# Substitutions in a nanobody against an HNH nuclease domain

Target, an HNH nuclease domain-containing protein from a Puniceicoccaceae bacterium: MSELKRFPIKYIRDYIKKDYKLRDKCYICGSEKNLELHHLFSISQLFNEWCIKNKVIEIDTVEKITSLREKFAIDCKHSLDHHNLFTLCKAHHQRLHTIYGQRYSNHLAPKIKNWLDIQKEKHGK

Starting nanobody, numbered sequentially along the chain as shown: QVQLQESGGGLVQPGGSLRLSCAASGSIADYMLLGWYRQPPGKQREWVATITRAGRLYYADSVKGRFAISRDNAKNTVYLQMNDLKPEDTAVYYCNAFRLFRDSWGQGTQVTVSS

Structure prediction before any mutation:
Amino acid sequence: MSELKRFPIKYIRDYIKKDYKLRDKCYICGSEKNLELHHLFSISQLFNEWCIKNKVIEIDTVEKITSLREKFAIDCKHSLDHHNLFTLCKAHHQRLHTIYGQRYSNHLAPKIKNWLDIQKEKHGK
Amino acid sequence: QVQLQESGGGLVQPGGSLRLSCAASGSIADYMLLGWYRQPPGKQREWVATITRAGRLYYADSVKGRFAISRDNAKNTVYLQMNDLKPEDTAVYYCNAFRLFRDSWGQGTQVTVSS
Repeated sequence: MSELKRFPIKYIRDYIKKDYKLRDKCYICGSEKNLELHHLFSISQLFNEWCIKNKVIEIDTVEKITSLREKFAIDCKHSLDHHNLFTLCKAHHQRLHTIYGQRYSNHLAPKIKNWLDIQKEKHGK
Repeated sequence: QVQLQESGGGLVQPGGSLRLSCAASGSIADYMLLGWYRQPPGKQREWVATITRAGRLYYADSVKGRFAISRDNAKNTVYLQMNDLKPEDTAVYYCNAFRLFRDSWGQGTQVTVSS
């Protein structure tokens, strides 16, 4: 109960990441080593915005979080779609966060997607 | 990469009923979200109903109490029972399955509610 009230986002992330699967190569450079998943949209920000829109104030029971995370997935499926997930080697993932920050605003997602595509194109020569 | 095919659409009078079926080419038991969307004439596609992997049912407010989603995992089929149909329910209905962060969509079936 106290962990749920303090850290509800963990229950959301664990539910969403259950189907998680890395691709076999870095999106930018094609490296097969040290691969990490990058979510273009922060799940935490998506969930917080969703809670505000749906007037969710308190999540104090396992039954509430179980229902809410399913409704969240239904409503935000487009943002969670694989087109917004990127497999990156550690080096390029660190560079992305050096440029844009560890907790960038989701409003930057189109700009970051463009940066990813530019970096990929540079390595394709 | 399950392939989905809808059936059961047609023309029905207001107050009538239809049952839509969505046949999947493979197992649907492990899909995070199975559901129905619809696209009314001149409007964007909108969510209608979802059955989750855990078996919980969710409905858009506009259809709650009139529509019922179900599934038969042995037949790899998702159903939408539509009762008390209204002209505003007229749309192309699409089956959707979501797994591994990927959508699979059917081609759609037309439902027309008119006298």

The structures here are computed, and so are the effects, each found by comparing how a structure prediction model scores the interface with and without a change; nothing is measured.

## CDR2 at Glu70

Q: Take the starting nanobody as the template, the design each mutant is compared with. Its Thr52, in CDR2, hydrogen-bonds to the target's Glu70 and rests against it. I was wondering whether you might tell me if the T52V change makes this binder a weaker binder of the target.

A: Not weaker; stronger, in fact, by a plain margin in the prediction. Val52 gives up the hydrogen bond but still lies against Glu70, and the binder's Met32 now also touches target Ile16. A likely reason is that a nonpolar side chain suits this spot, while Arg56 and Tyr58 still offer Glu70 polar partners. T52V joins the template.

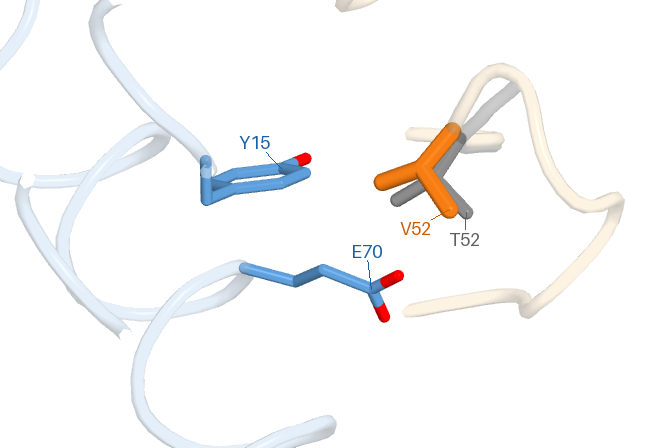
Close-up of T52V with target residues Tyr15 and Glu70; the old side chain is gray, the new one orange and the target's residues blue. In every panel, a dashed line is a polar contact in that particular model; a bond that most other predictions lack is treated as absent in the text.

## The tip of CDR3

Q: The next mutant carries two substitutions in CDR3. Leu100 touches target Asp19. Phe101 lies against Ile16, Tyr20, Asp81, His82 and Leu85, and its backbone hydrogen-bonds to His82. In which direction does L100M with F101Q push binding?

A: Upward, plainly, according to the prediction. Met100 touches Lys21 as well as Asp19. The Gln101 side chain hydrogen-bonds to the backbone of Ile16, the backbone pairing with His82 stays, and Leu85 is still in contact. Gln can form a side-chain hydrogen bond that Phe cannot, which may help, but the two substitutions arrive together and neither can be credited alone. Both are carried forward.

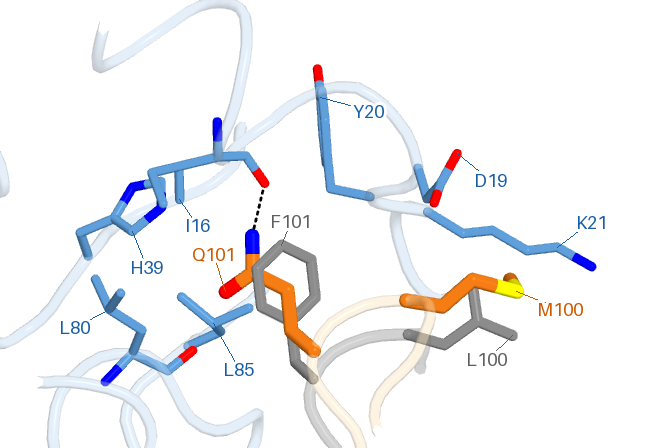
Close-up of F101Q and L100M with target residues Ile16, Asp19, Tyr20, Lys21, His39, Leu80 and Leu85.

## CDR1 and CDR2 along the target's helices

Q: Met32, in CDR1, sits against Tyr15 and Ile16 on the target. Does M32L do anything to binding at all?

A: Yes, it is predicted to weaken it, by a plain margin. Leu32 keeps Tyr15 but loses Ile16, and elsewhere the binder's Asn96 loses its hydrogen bond to Lys77. Leu is shorter than Met and branched, so it probably fills this space less well. The template keeps Met32.

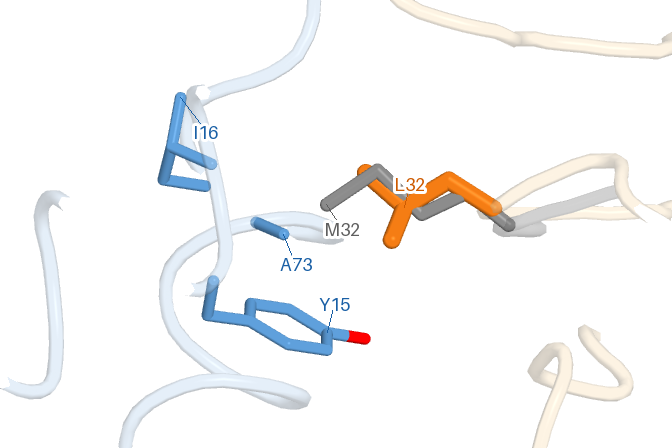
Close-up of M32L with target residues Tyr15, Ile16 and Ala73.

Q: Val52 now lies against Glu70. I was wondering whether you might tell me if the V52T change, which restores the original residue in the newer template, makes this binder a weaker binder of the target.

A: Yes, a much weaker binder, as predicted. The model no longer settles on a reliable placement, so there are no new contacts to read. Thr and Val are close in size, which points to polarity as the likely difference, though that alone hardly explains so large a drop. Val52 stays.

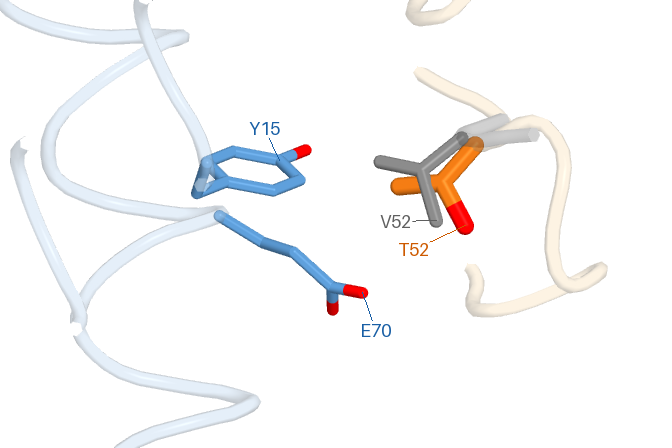
Close-up of V52T, the variant laid onto the earlier design's pose, with target residues Tyr15 and Glu70.

Q: Leu33, in CDR1, touches Ile74 and the side chain of Lys77 on one target helix. In which direction does L33V push binding?

A: Downward, and the predicted fall is large. Again the mutant has no dependable pose, so its contacts cannot be compared. Val is shorter than Leu, and it probably reaches this helix less well. Leu33 remains in the template.

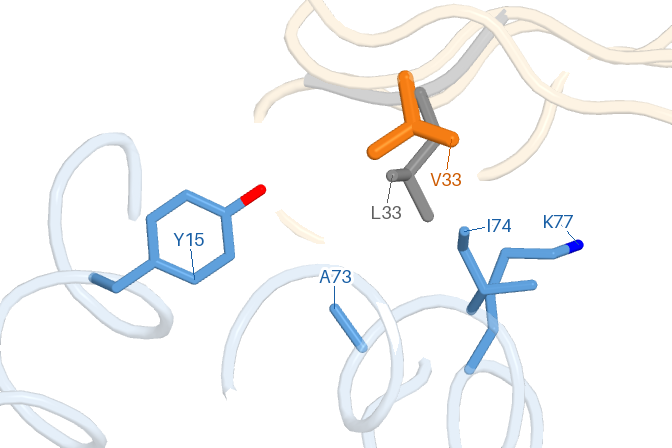
Close-up of L33V, the variant laid onto the earlier design's pose, with target residues Tyr15, Ala73, Ile74 and Lys77.

## Charged pairs at Lys77 and Glu70

Q: Asp103, in CDR3, forms a salt bridge with target Lys77 but also lies near Asp81, which carries the same negative charge. Does D103S do anything to binding at all?

A: Yes, it weakens it plainly, on the model's reckoning. Ser103 has only slight contact with Lys77 and Asp81. Ser carries no charge, so the likely cost is the lost salt bridge, which seems to outweigh any relief from the nearby Asp81. The template is unchanged.

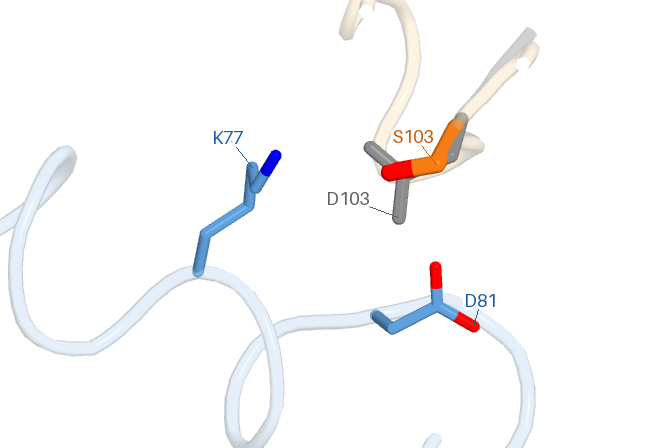
Close-up of D103S with target residues Lys77 and Asp81.

Q: Arg56, in CDR2, makes a salt bridge with target Glu70. I was wondering whether you might tell me if the R56N change makes this binder a weaker binder of the target.

A: Yes, a far weaker binder in the prediction. Asn56 still hydrogen-bonds to Glu70, but it is neutral and shorter. An acidic residue probably rewards a positive charge more than a neutral polar group. Arg56 stays.

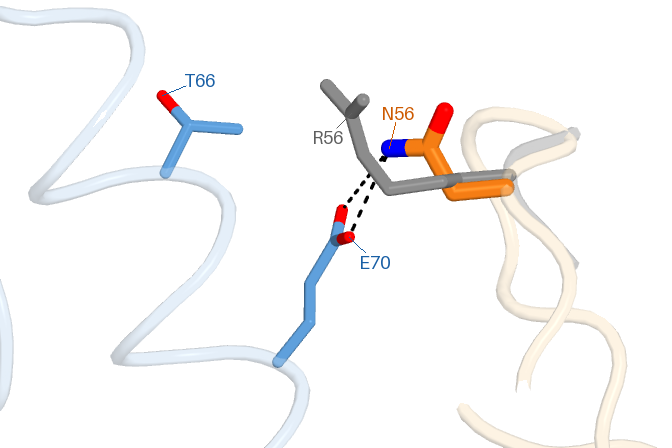
Close-up of R56N with target residues Thr66 and Glu70.

## CDR3 beside Ile16 and His82

Q: The side chain of Gln101 hydrogen-bonds to the backbone of Ile16 and touches Leu85, while its own backbone pairs with that of His82. In which direction does Q101I push binding?

A: Downward, by a large predicted margin. The model gives no trustworthy pose for this mutant, so the fate of each contact is unknown. Ile has no polar group in its side chain, so it cannot replace the hydrogen bond to Ile16, a probable part of the loss. Gln101 is retained.

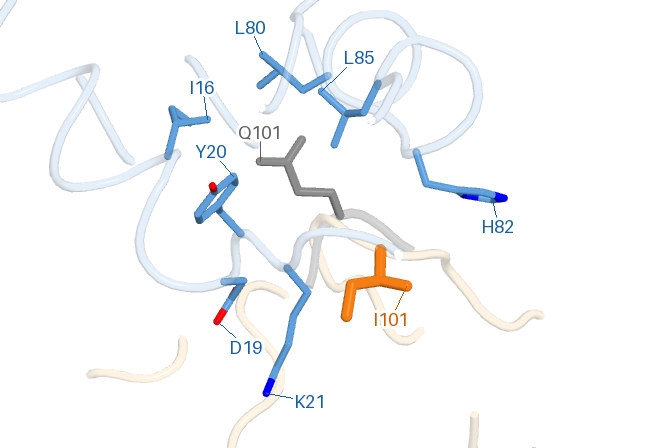
Close-up of Q101I with target residues Ile16, Asp19, Tyr20, Lys21, Leu80, His82 and Leu85.

## The helix from Glu70 to Lys77

Q: Tyr58, in CDR2, hydrogen-bonds to Glu70 and lies against Glu70 and Ile74. Phe98, in CDR3, covers part of Lys77. One mutant moves a hydroxyl from the first position to the second. Does Y58F with F98Y do anything to binding at all?

A: Yes, it weakens it greatly, so far as the model can tell. No firm pose emerges, and the contacts of Phe58 and Tyr98 stay unknown. Phe58 cannot make the hydrogen bond that Tyr58 gives Glu70, which may contribute, but this mutant does not show which substitution does the harm. Neither is kept.

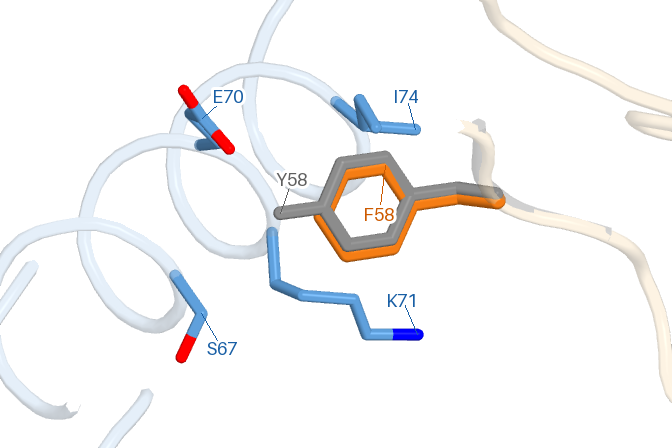
Close-up of Y58F, the variant laid onto the earlier design's pose, with target residues Ser67, Glu70, Lys71 and Ile74.

Q: Leu33 touches Ile74 and Lys77, and Tyr58 still serves Glu70 and Ile74. I was wondering whether you might tell me if the L33M and Y58L changes, made together, make this binder a weaker binder of the target.

A: Yes, a much weaker binder by prediction, and once more without a pose firm enough to read. Leu58 has neither the aromatic ring nor the hydroxyl of Tyr, so losing the link to Glu70 is a reasonable suspect. The share owed to L33M cannot be separated. The template keeps Leu33 and Tyr58.

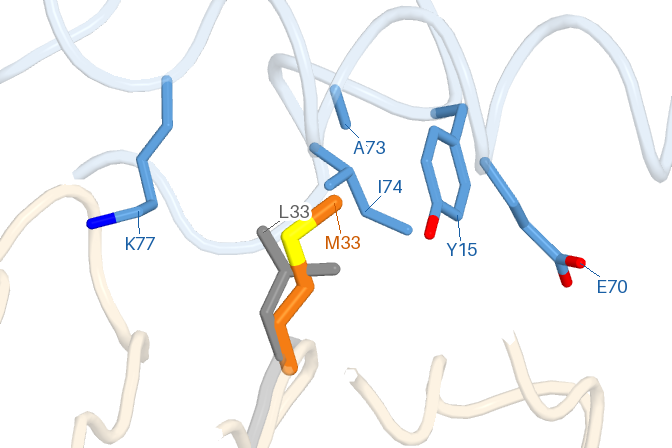
Close-up of L33M, the variant laid onto the earlier design's pose, with target residues Tyr15, Glu70, Ala73, Ile74 and Lys77.

## CDR3 between Arg23 and Lys77

Q: Arg102 hydrogen-bonds to target His82 and lies against it, but it is also close to target Arg23, which has the same positive charge. In which direction does R102N push binding?

A: Upward, plainly, in the model's estimate. Asn102 itself has little contact with His82, and Gln101 gives up its links to Ile16, His82 and Leu85. In exchange, Met100 reaches Ile16 and Tyr20, and Phe98 reaches Asp81. Removing a positive charge near Arg23 probably helps, and the loop appears to resettle around the change. R102N enters the template.

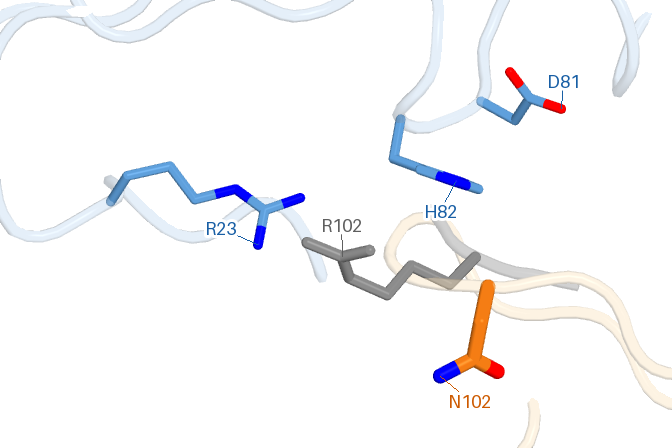
Close-up of R102N with target residues Arg23, Asp81 and His82.

Q: In this new template, Phe98 lies against Lys77 and Asp81. Does F98Y, now on its own, do anything to binding at all?

A: Yes, it is predicted to weaken it severely. Tyr98 keeps Lys77 but loses Asp81, and the binder's Tyr37 loses its hydrogen bond to Lys77, even though Asp103 gains a salt bridge there. The added hydroxyl makes the ring larger and more polar, which probably suits this spot poorly. Phe98 stays.

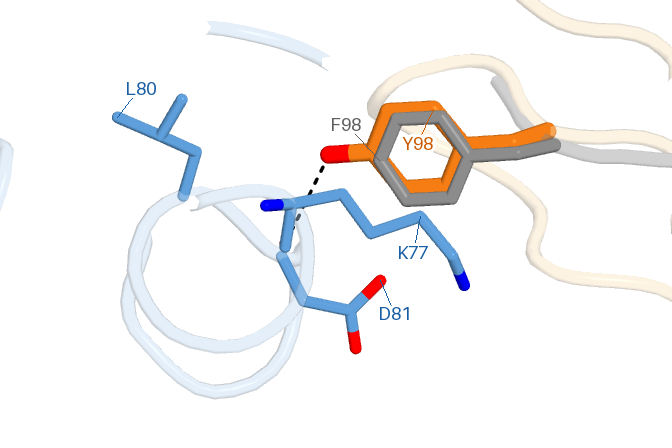
Close-up of F98Y with target residues Lys77, Leu80 and Asp81.

## CDR1 at Tyr15 and Ile16

Q: Met32 still touches Tyr15 and Ile16, but the CDR3 around it has changed. I was wondering whether you might tell me if the M32L change makes this binder a weaker binder of the target here too.

A: Yes, a plainly weaker binder, the prediction says. Leu32 again keeps Tyr15 and loses Ile16. Tyr37 loses its hydrogen bond to Lys77 and Gln101 its contact with Lys21, while Asp103 gains a salt bridge with Lys77. As before, the shorter, branched side chain is the likely cause. Met32 remains.

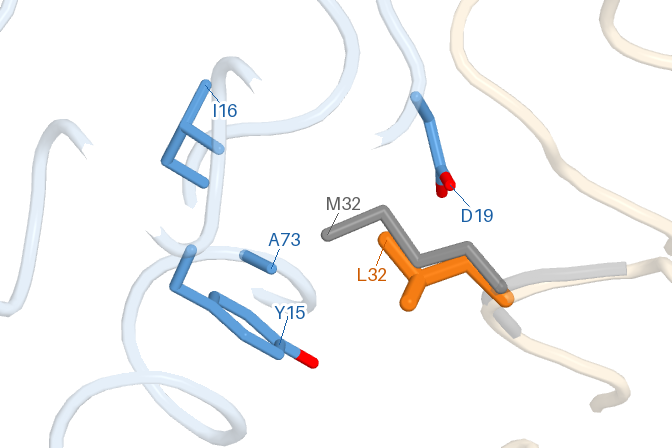
Close-up of M32L with target residues Tyr15, Ile16, Asp19 and Ala73.

Q: The same M32L is now paired with a substitution at Asp103, which has no steady contact with the target in the current template. In which direction does M32L with D103N push binding?

A: Nowhere, as far as the prediction shows; it stays about level. Leu32 touches both Tyr15 and Ile16 this time, and Asn103 hydrogen-bonds to Asp81 and lies against it. Since M32L alone is worse, D103N seems to offset its cost, perhaps because a neutral residue sits more easily beside Asp81. With no gain, neither substitution is adopted.

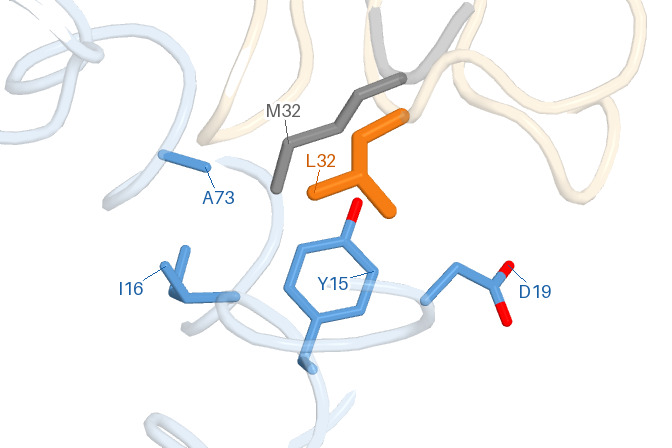
Close-up of M32L with target residues Tyr15, Ile16, Asp19 and Ala73.

## CDR2 at Ile74 and Glu70

Q: Thr50 touches Ile74, and Val52 lies against Glu70. Does T50F with V52W, two much larger aromatic side chains, do anything to binding at all?

A: Yes, it weakens it by a wide margin in the prediction. Phe50 still meets Ile74, but Trp52 leaves Glu70 for a faint contact with Asp19, and the whole binder sits differently on the target. The added bulk is probably too much for the original arrangement, though the two substitutions cannot be told apart. The template is unchanged.

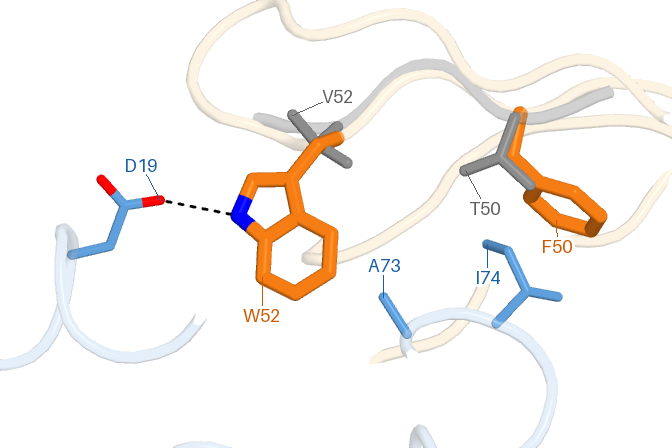
Close-up of V52W and T50F, the old binder laid onto the new pose, with target residues Asp19, Ala73 and Ile74.

## CDR1 and CDR3 around Ile16

Q: Met32 touches Tyr15 and Ile16. Met100 touches Ile16, Asp19, Tyr20 and Leu80, and its backbone pairs with that of His82. I was wondering whether you might tell me if changing both to Leu, M32L with M100L, makes this binder a weaker binder of the target.

A: Yes, a far weaker binder, as modelled. Leu32 loses Ile16. Leu100 keeps Ile16, Tyr20 and the backbone pairing, and swaps Asp19 and Leu80 for Lys17 and Leu85. Tyr37 and Asn96 both lose their hydrogen bonds to Lys77. M32L alone costs less, so M100L probably adds harm, perhaps because Leu is less flexible than Met. Neither is kept.

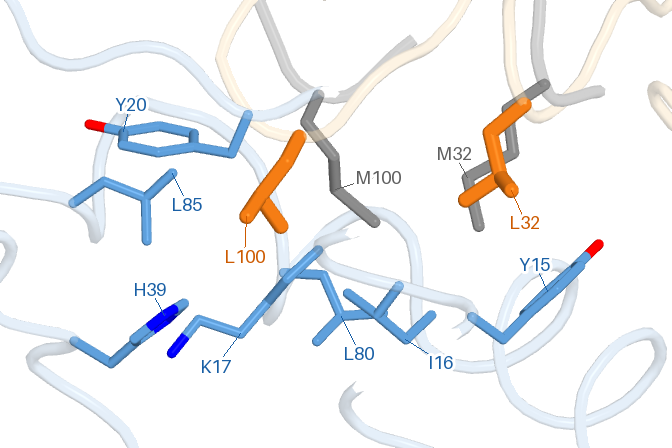
Close-up of M100L and M32L with target residues Tyr15, Ile16, Lys17, Tyr20, His39, Leu80 and Leu85.

## The final design

The best design overall is the template reached with R102N. It carries T52V, L100M, F101Q and R102N, and it is predicted to be far better than the starting nanobody, with moderate confidence in its interface.

Final nanobody: QVQLQESGGGLVQPGGSLRLSCAASGSIADYMLLGWYRQPPGKQREWVATIVRAGRLYYADSVKGRFAISRDNAKNTVYLQMNDLKPEDTAVYYCNAFRMQNDSWGQGTQVTVSS

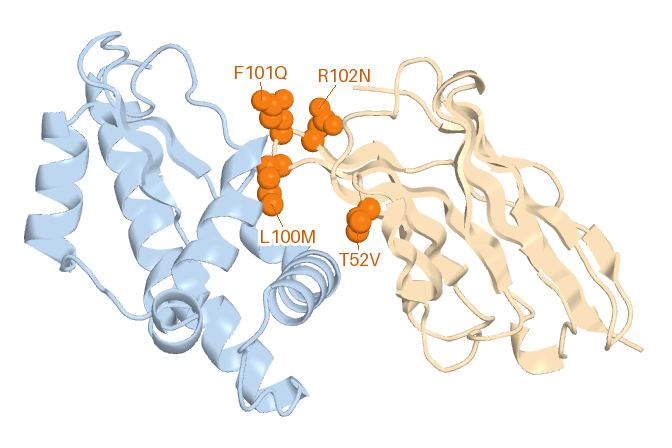
The whole final complex, target pale blue and binder pale orange, with the side chains that differ from the start as orange spheres.

## What this target wants from a binder

The predictions favor a binder that treats the helix from Glu70 to Lys77 as its main support. Facing Glu70, they favor a positive charge at position 56, where neutral Asn does much worse, and a small nonpolar side chain at 52, where Val beats Thr in both directions of the exchange. Trp at 52 fails only alongside Phe at 50, so the blame is shared. Tyr58 looks valuable for its ring and its hydrogen bond to Glu70, but both substitutions there come with a partner.

Against Ile74 and Lys77, the predictions favor Leu at 33, since Val does much worse, and Phe at 98, where the hydroxyl of Tyr is costly even on its own. Near Tyr15 and Ile16, they favor the long, flexible Met at 32. Met at 100 looks suitable too, though it is never tested alone.

At the tip of CDR3, Gln at 101 is favored over Ile, and probably over Phe. Position 102 lies near Arg23, so neutral Asn is preferred to Arg. Position 103 depends on its surroundings: Asp helps while it pairs with Lys77, but once that pairing is unsteady, Asn appears tolerable.

What to avoid, then, is positive charge near Arg23, loss of the positive charge facing Glu70, added polarity at 52 or 98, and shortened side chains at 32 or 33. Tyr37, Trp47, Arg53 and Asn96 also contact the target but are never varied, so their importance remains open.